# Recognition of an acyl carrier protein by an antibody Fv

The surface covered by this antibody Fv consisted of a loop of a eukaryotic acyl carrier protein and the helices around it, where acidic and basic side chains lay among small nonpolar patches.

Target sequence: MASAFRSTVLRHIRVPISQSSSSNGSRLTAVRSMSSHGDDHLDKHEVVGRVLDVVKSFPKVDPSKVTPDVHFQKDLGLDSLDTVEIVMALEEEFKLEIPDKEADKIDSCPLAIEYIYNHPMAS

Starting Fv sequence: VH: QVQLQQSGPRLVRPSQTLSLTCAISGGSSSEIIIVYSWIRQSPSRGLEWLGRTFSVIDFLDDYAVSVKSRITVNPDTSRNQFTLQLNSVTPEDTALYYCARSDLTLVDNPHAFEYWGQGTLVTVSS VL: QSALTQPASVSGSPGQSITISCTGTSSDVIRDDDLSWYQQHPDKAPKVLLYEVSKRPSGVSSRFSGSKSGNTASLTISGLQAEDQADYHCSSRVGGRFTVFGGGTKLTVL

Predicted starting complex, target first:
Amino acid sequence: MASAFRSTVLRHIRVPISQSSSSNGSRLTAVRSMSSHGDDHLDKHEVVGRVLDVVKSFPKVDPSKVTPDVHFQKDLGLDSLDTVEIVMALEEEFKLEIPDKEADKIDSCPLAIEYIYNHPMAS
Amino acid sequence: QVQLQQSGPRLVRPSQTLSLTCAISGGSSSEIIIVYSWIRQSPSRGLEWLGRTFSVIDFLDDYAVSVKSRITVNPDTSRNQFTLQLNSVTPEDTALYYCARSDLTLVDNPHAFEYWGQGTLVTVSS
Amino acid sequence: QSALTQPASVSGSPGQSITISCTGTSSDVIRDDDLSWYQQHPDKAPKVLLYEVSKRPSGVSSRFSGSKSGNTASLTISGLQAEDQADYHCSSRVGGRFTVFGGGTKLTVL
Repeated sequence: MASAFRSTVLRHIRVPISQSSSSNGSRLTAVRSMSSHGDDHLDKHEVVGRVLDVVKSFPKVDPSKVTPDVHFQKDLGLDSLDTVEIVMALEEEFKLEIPDKEADKIDSCPLAIEYIYNHPMAS
Repeated sequence: QVQLQQSGPRLVRPSQTLSLTCAISGGSSSEIIIVYSWIRQSPSRGLEWLGRTFSVIDFLDDYAVSVKSRITVNPDTSRNQFTLQLNSVTPEDTALYYCARSDLTLVDNPHAFEYWGQGTLVTVSS
Repeated sequence: QSALTQPASVSGSPGQSITISCTGTSSDVIRDDDLSWYQQHPDKAPKVLLYEVSKRPSGVSSRFSGSKSGNTASLTISGLQAEDQADYHCSSRVGGRFTVFGGGTKLTVL
């Protein structure tokens, strides 16, 4: 029940990425150096690495199966509770508060990476 | 449009290393993670996936068990290309080699091979 | 050895519909998000026809459709045309990481 509901919700709702980061990310260095988050520009390699490390740290997860394209339940054998715990661990890792509606959408590494990489407050 | 152009030798001697290059042109990839793959084809084995690597992370390579001890797939993002190295080749490695690219996005399945190179027929023979 | 079984060949006449099957094993079950179909003409690279069982990339004719029932996926080609004569391959992932291809099906248009 819960996993079917979560999957349905995630397919219908995306958080808009309102920042103009899609075409010229490399120019953001000066803006980010003035941020209260220290050096807040998260490079794509860094986000991917940190997301994968969070997922690999879970006791049920076989680290050798963790790649940037895995689905938490389908590929790693996790249940709905495990998925919630992973999202909570990602909030802690990147110092984010992810609203419950958005957290319910994050059921895979691609979705986690996309959300975090495009989030203006991730650190 | 994304296009893949392969280059490399057509003849390799047994025990040597097969090296192929796949050059990528076109498209924008700043918002995506690219999956680089190599696939080969022979009359006896059909299409055979060899392995993949990712544009954004080192050491997350997946290789087919049959070649795992001999294969390396390397991205070269500065030249917008990726390479295959297959060590210690034998005549059984004679095949038509393809590079392929998949884009990891929210809406696309990264397991489909959306873009293919033209193919390079490699013969392993003395 | 392929974990995906396809018929070696199928044939049909122009205007007919044909179906090509792709069956996994009990240990390598086909999942909806892993199954793709490729068309390959002689001396050409494969071209993706369908992904996620039934989704068509832009530019692929609606004559190509896909379905799955249990552990068997099917590619259906309606309104068969001479240019559909090609090899057809299914693919899926095993263990979440490793891609396998079916043995391929040669379609002959009579």

All complexes were predicted, and every effect on binding was judged from those models rather than measured. Residues are numbered sequentially along each chain. Each variant was made from the template, meaning the best design up to that point.

## The target's D69 loop and its rim

The first variant carried light-chain R97Y, in CDR-L3, where the arginine had hydrogen-bonded to the backbone of target S64. Predicted binding was impaired, and the template was kept. The variant could not be placed reliably on the target, but tyrosine probably lacked the flexible reach needed for that backbone bond.

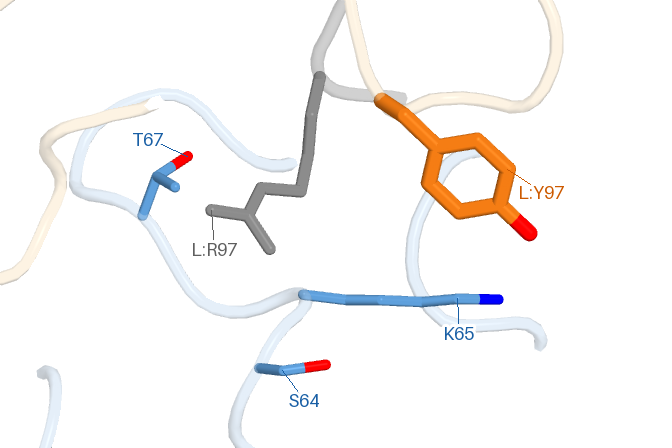
Light-chain R97Y overlaid on the template pose near target S64, K65 and T67, with the old side chain gray, the new one orange and target residues blue. Each close-up shows one of several predicted models, with close polar atoms joined by dashes; a bond that most other predictions lack is treated as absent in the text.

Heavy-chain F54P and L104K were introduced together. F54, in CDR-H2, had rested against target T67, P68 and D69, and L104, in CDR-H3, against D69. With both in place, the Fv was expected to bind worse, and neither was retained. No dependable arrangement emerged. Losing the aromatic face, constraining the backbone with proline or burying a lysine could each have contributed.

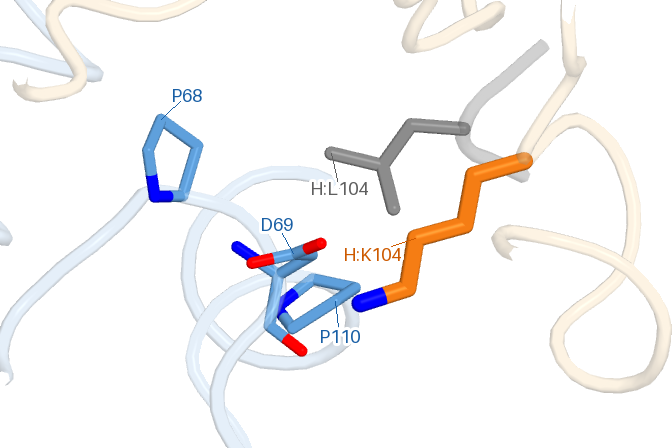
Heavy-chain L104K overlaid on the template pose near target P68, D69 and P110.

The next variant combined heavy-chain E31P and F54Y. E31, in CDR-H1, had only grazed target K44, while F54 covered the loop from T67 to D69. Modelled binding was worse than the template's, and the pair was set aside. The new contacts were uncertain, and this variant alone could not separate the proline's effect from that of the added hydroxyl.

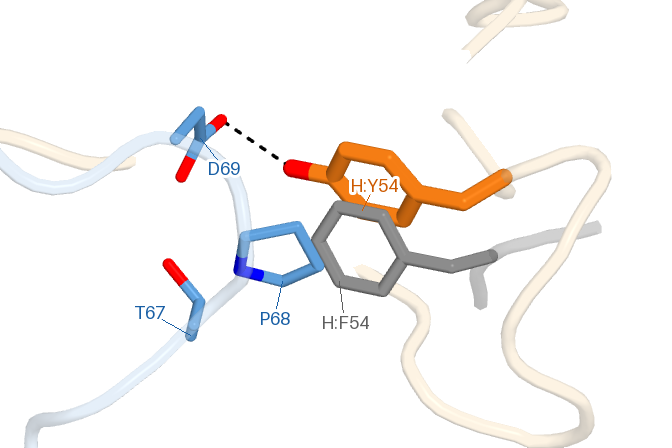
Heavy-chain F54Y beside target T67, P68 and D69.

Heavy-chain R52I replaced the CDR-H2 arginine that formed a salt bridge with target D69. The predicted interaction was weaker, so arginine stayed. Although the model gave no trustworthy geometry, a short, uncharged isoleucine could not have supplied that ion pair.

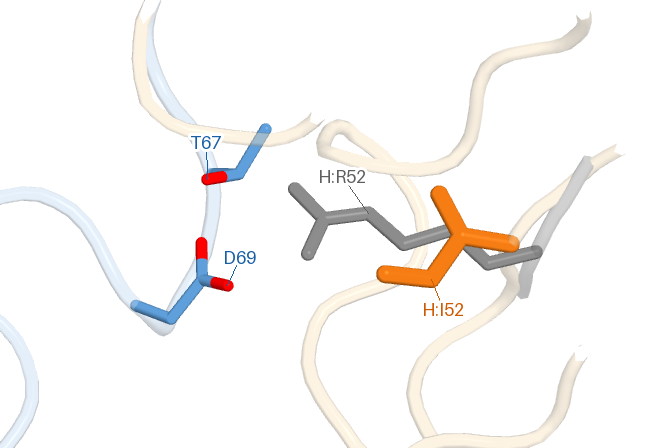
Heavy-chain R52I overlaid on the template pose near target T67 and D69.

Heavy-chain S55D and L104I altered a CDR-H2 serine that made a backbone hydrogen bond to target H45 and the leucine lying against target D69. The pair strengthened computed binding and entered the template. D55 kept the backbone bond, while I104 touched target P110 as well as D69. Nearby, heavy-chain I57 gained contact with target L52, and heavy-chain V56 lost contact with H45. Isoleucine's branching may have fitted the space beside P110 better, but neither mutation was tested alone.

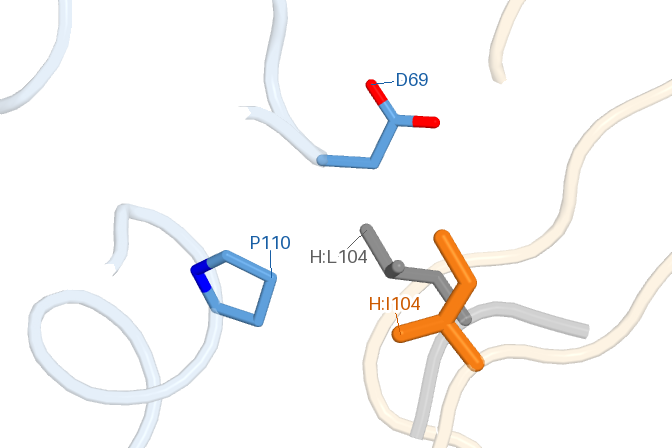
Heavy-chain L104I near target D69 and P110, with the previous Fv overlaid on the new pose.

## The flanking helices

Light-chain R31M, in CDR-L1, removed an arginine paired with target D75. It appeared to impair predicted binding severely and was dropped. The complex was too uncertain to yield contacts. Methionine is long and flexible but neutral, which suggested that the charge mattered here.

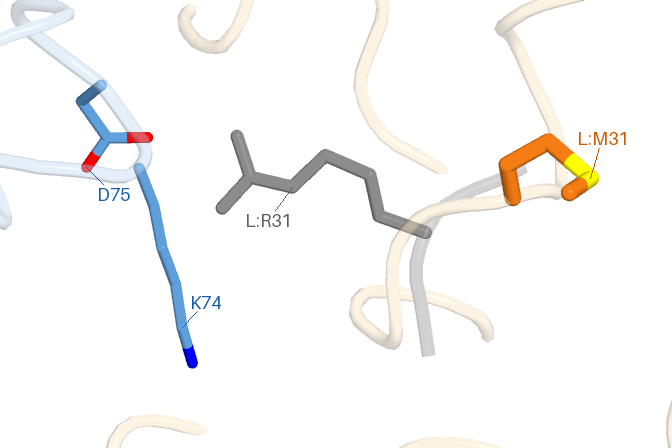
Light-chain R31M overlaid on the template pose near target K74 and D75.

Heavy-chain I57T changed a CDR-H2 residue nestled against target V48, L52 and P68. In modelled binding the variant was greatly impaired, and isoleucine remained. No clear binding mode was found. Threonine is also branched, but its smaller size and hydroxyl probably suited this nonpolar patch poorly.

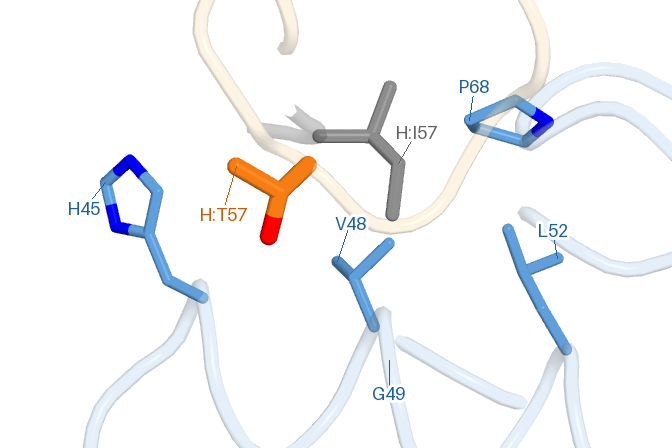
Heavy-chain I57T overlaid on the template pose near target V48, L52 and P68.

Heavy-chain I32V shortened a CDR-H1 residue that made a backbone hydrogen bond to target K44 and leaned on E114. With valine in place, the Fv was expected to bind about equally well, and the template did not change. The backbone bond survived, while the E114 contact disappeared, as did that between heavy-chain I57 and target L52. Those contacts apparently contributed little.

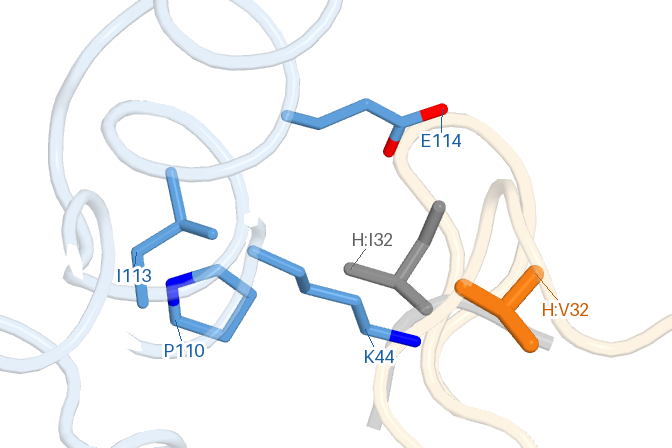
Heavy-chain I32V among target K44, P110, I113 and E114.

## CDR-L3 and CDR-H2 around the loop

Light-chain R97S replaced the arginine that bonded to the backbone of target S64 and, in this template, also lay against K65. Predicted binding fell below the template's, so the mutation was discarded. Its contacts could not be established, though serine was probably too short to span the gap. Together with R97Y, this suggested that a hydroxyl was no substitute for arginine's long, charged side chain.

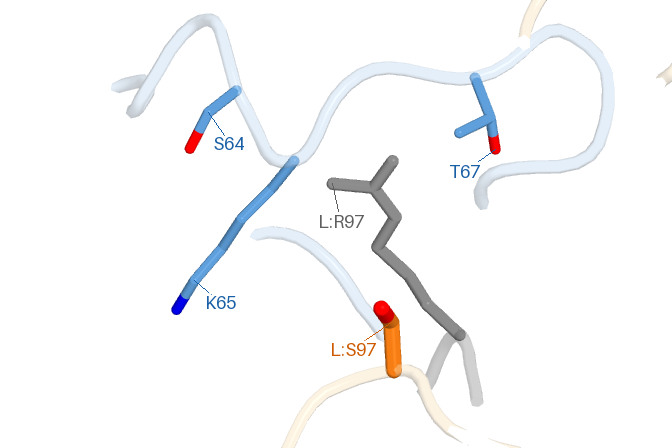
Light-chain R97S overlaid on the template pose near target S64, K65 and T67.

Light-chain R93F exchanged a CDR-L3 arginine that formed salt bridges with both target D69 and D75. Relative to the template, the computed interaction was far weaker, and R93 was kept. The variant had no reliable placement, but a phenyl ring would presumably have left the carboxylates less well compensated.

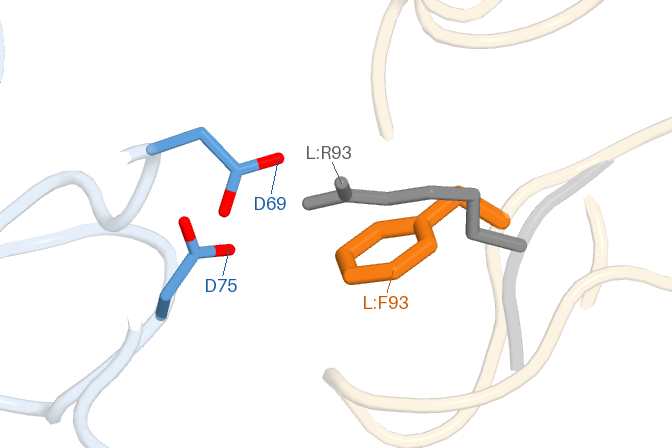
Light-chain R93F overlaid on the template pose near target D69 and D75.

Heavy-chain F54L put an aliphatic side chain where the ring had covered target T67, P68 and D69. It weakened predicted binding sharply and was not carried forward. The bound geometry remained unresolved. Since leucine is also hydrophobic, the loop seemed to call for phenylalanine's broad, flat shape.

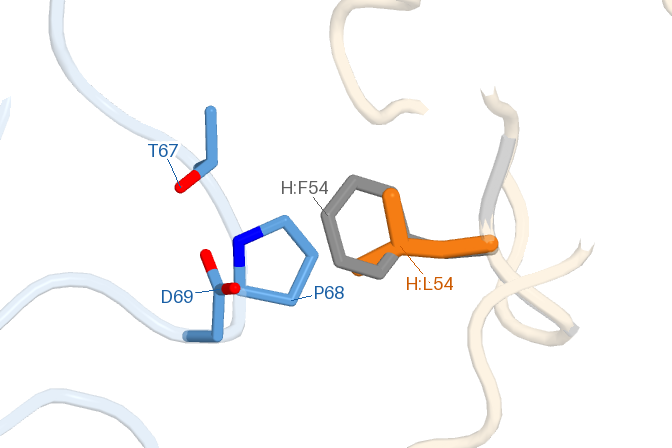
Heavy-chain F54L overlaid on the template pose near target T67, P68 and D69.

Light-chain G96N added a side chain at a CDR-L3 position that had scarcely reached target D75. It appeared to improve modelled binding greatly, and the variant became the template. N96 hydrogen-bonded to the backbone of target K65 and rested against D75. Heavy-chain I32 also gained contact with target P110. The small amide probably filled unused space while satisfying a backbone group. The gain came despite the loss of the salt bridge from light-chain R93 to target D69, and of contacts from heavy-chain I57 and L106 to target L52 and E114, respectively.

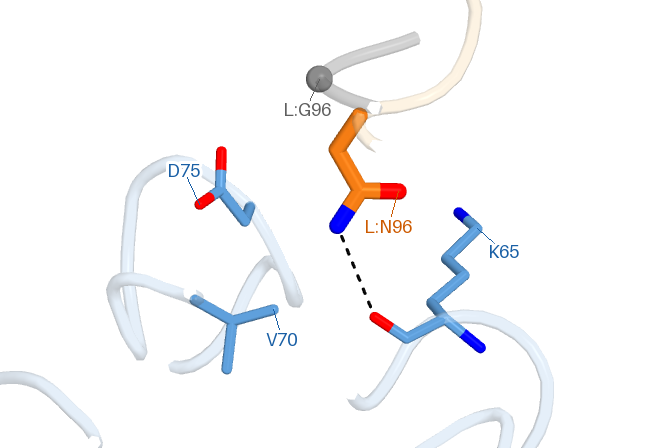
Light-chain G96N beside target K65, V70 and D75.

## The CDR-H1 and CDR-H2 face

Heavy-chain E31P was next made alone, at the glutamate that only brushed target K44. Predicted binding improved, and the proline joined the template. P31 was just as peripheral, so its own contacts did not explain the gain, although heavy-chain L106 regained contact with target E114. Proline may have steadied CDR-H1. The result cast suspicion on F54Y in the earlier pairing, with the caveat that the template had since changed.

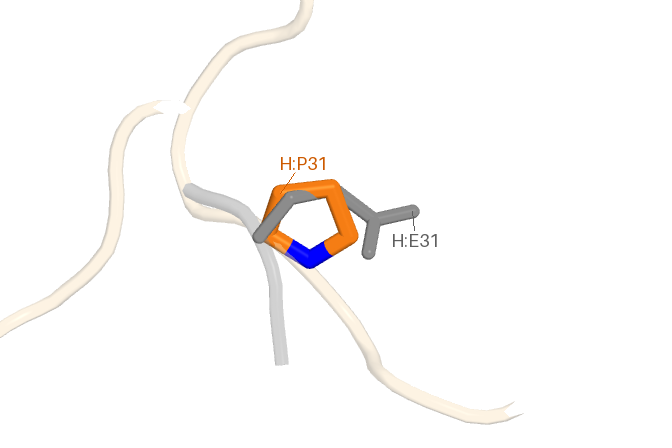
Heavy-chain E31P, with no target residue close enough to be drawn.

Heavy-chain R52I was repeated on this template, in which the arginine still paired with target D69. The Fv was expected to bind far worse, and arginine was again retained. No credible complex resulted. With light-chain R93 no longer bridging to D69, the heavy-chain salt bridge may have become more important.

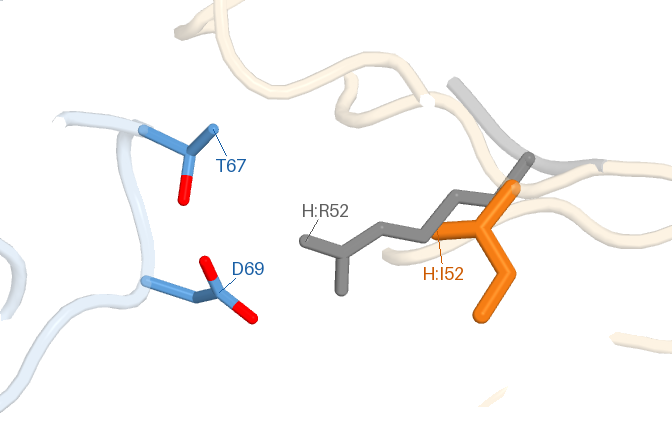
Heavy-chain R52I overlaid on the template pose beside target T67 and D69.

Heavy-chain F54Y and I57L changed the ring lying over target T67, P68 and D69 and the isoleucine touching P68. Computed binding was far worse than the template's, and neither mutation was kept. Y54 touched only P68, L57 touched V48 and P68, and the salt bridge from heavy-chain R52 to D69 was lost. New hydrogen bonds linked heavy-chain D55 and H111 to target H45 and D69, and light-chain N96 to the D75 backbone, but evidently did not compensate. The tyrosine hydroxyl may have disturbed the fit over the loop, though leucine's share could not be separated.

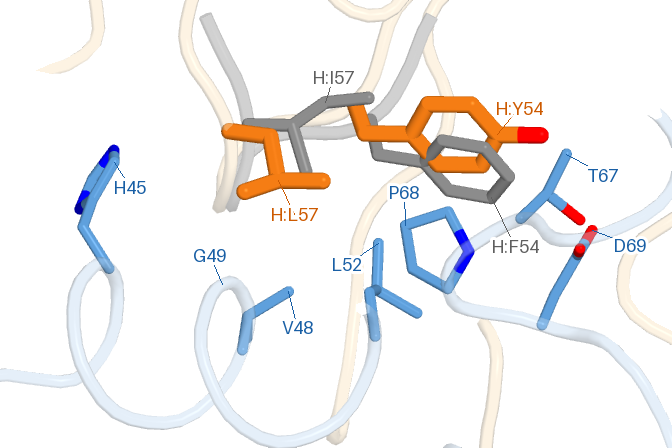
Heavy-chain F54Y and I57L near target V48, L52, T67, P68 and D69.

Heavy-chain I32M lengthened the residue that made a backbone hydrogen bond to target K44 and lay against P110 and E114. The predicted interaction was weaker, leaving the template unchanged. M32 kept the bond and touched target K44, I113, E114 and Y117, but not P110. Heavy-chain P31 and D55 gained backbone hydrogen bonds to target K44 and H45. The wider contacts did not account for the decline; methionine's flexibility, or the loss of the branching shared by isoleucine and valine, might have.

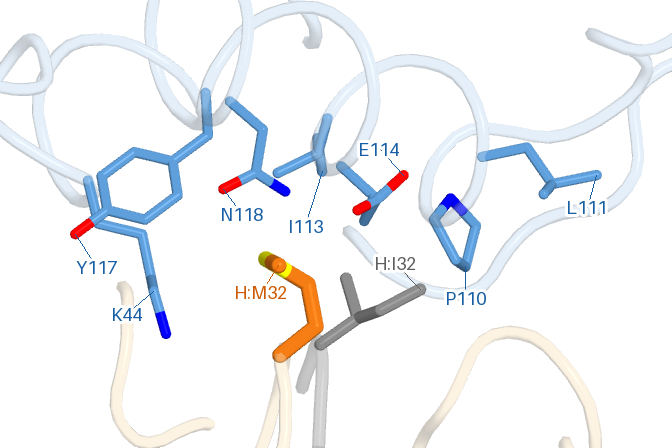
Heavy-chain I32M among target K44, P110, I113, E114 and Y117.

## The interface as a whole

The best design carried heavy-chain E31P, S55D and L104I with light-chain G96N. It was predicted to bind far better than the starting Fv, and its interface was modelled with confidence.

Final Fv sequence: VH: QVQLQQSGPRLVRPSQTLSLTCAISGGSSSPIIIVYSWIRQSPSRGLEWLGRTFDVIDFLDDYAVSVKSRITVNPDTSRNQFTLQLNSVTPEDTALYYCARSDITLVDNPHAFEYWGQGTLVTVSS VL: QSALTQPASVSGSPGQSITISCTGTSSDVIRDDDLSWYQQHPDKAPKVLLYEVSKRPSGVSSRFSGSKSGNTASLTISGLQAEDQADYHCSSRVGNRFTVFGGGTKLTVL

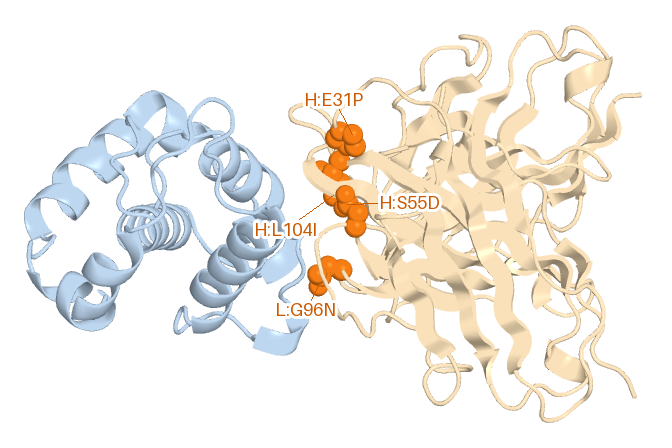
The final complex, with the target pale blue, the Fv pale orange and side chains that differ from the start as orange spheres.

The predictions favored arginines facing the target's aspartates: heavy-chain R52 at D69, and light-chain R31 and R93 at D75. Along the rim they favored side chains able to bond to the target backbone, with light-chain N96 reaching K65 and R97 reaching S64.

Over the loop around target P68, the preferred cover was nonpolar and closely shaped, with phenylalanine at heavy-chain 54 and isoleucine at 57. A branched residue suited heavy-chain 32, and proline suited 31. Heavy-chain I104, spanning target D69 and P110, was supported only in combination with D55.

The predictions disfavored neutral replacements for the interface arginines, a smaller polar residue at heavy-chain 57, methionine at 32 and every variant that altered F54. Additional contacts alone were no assurance of better predicted binding.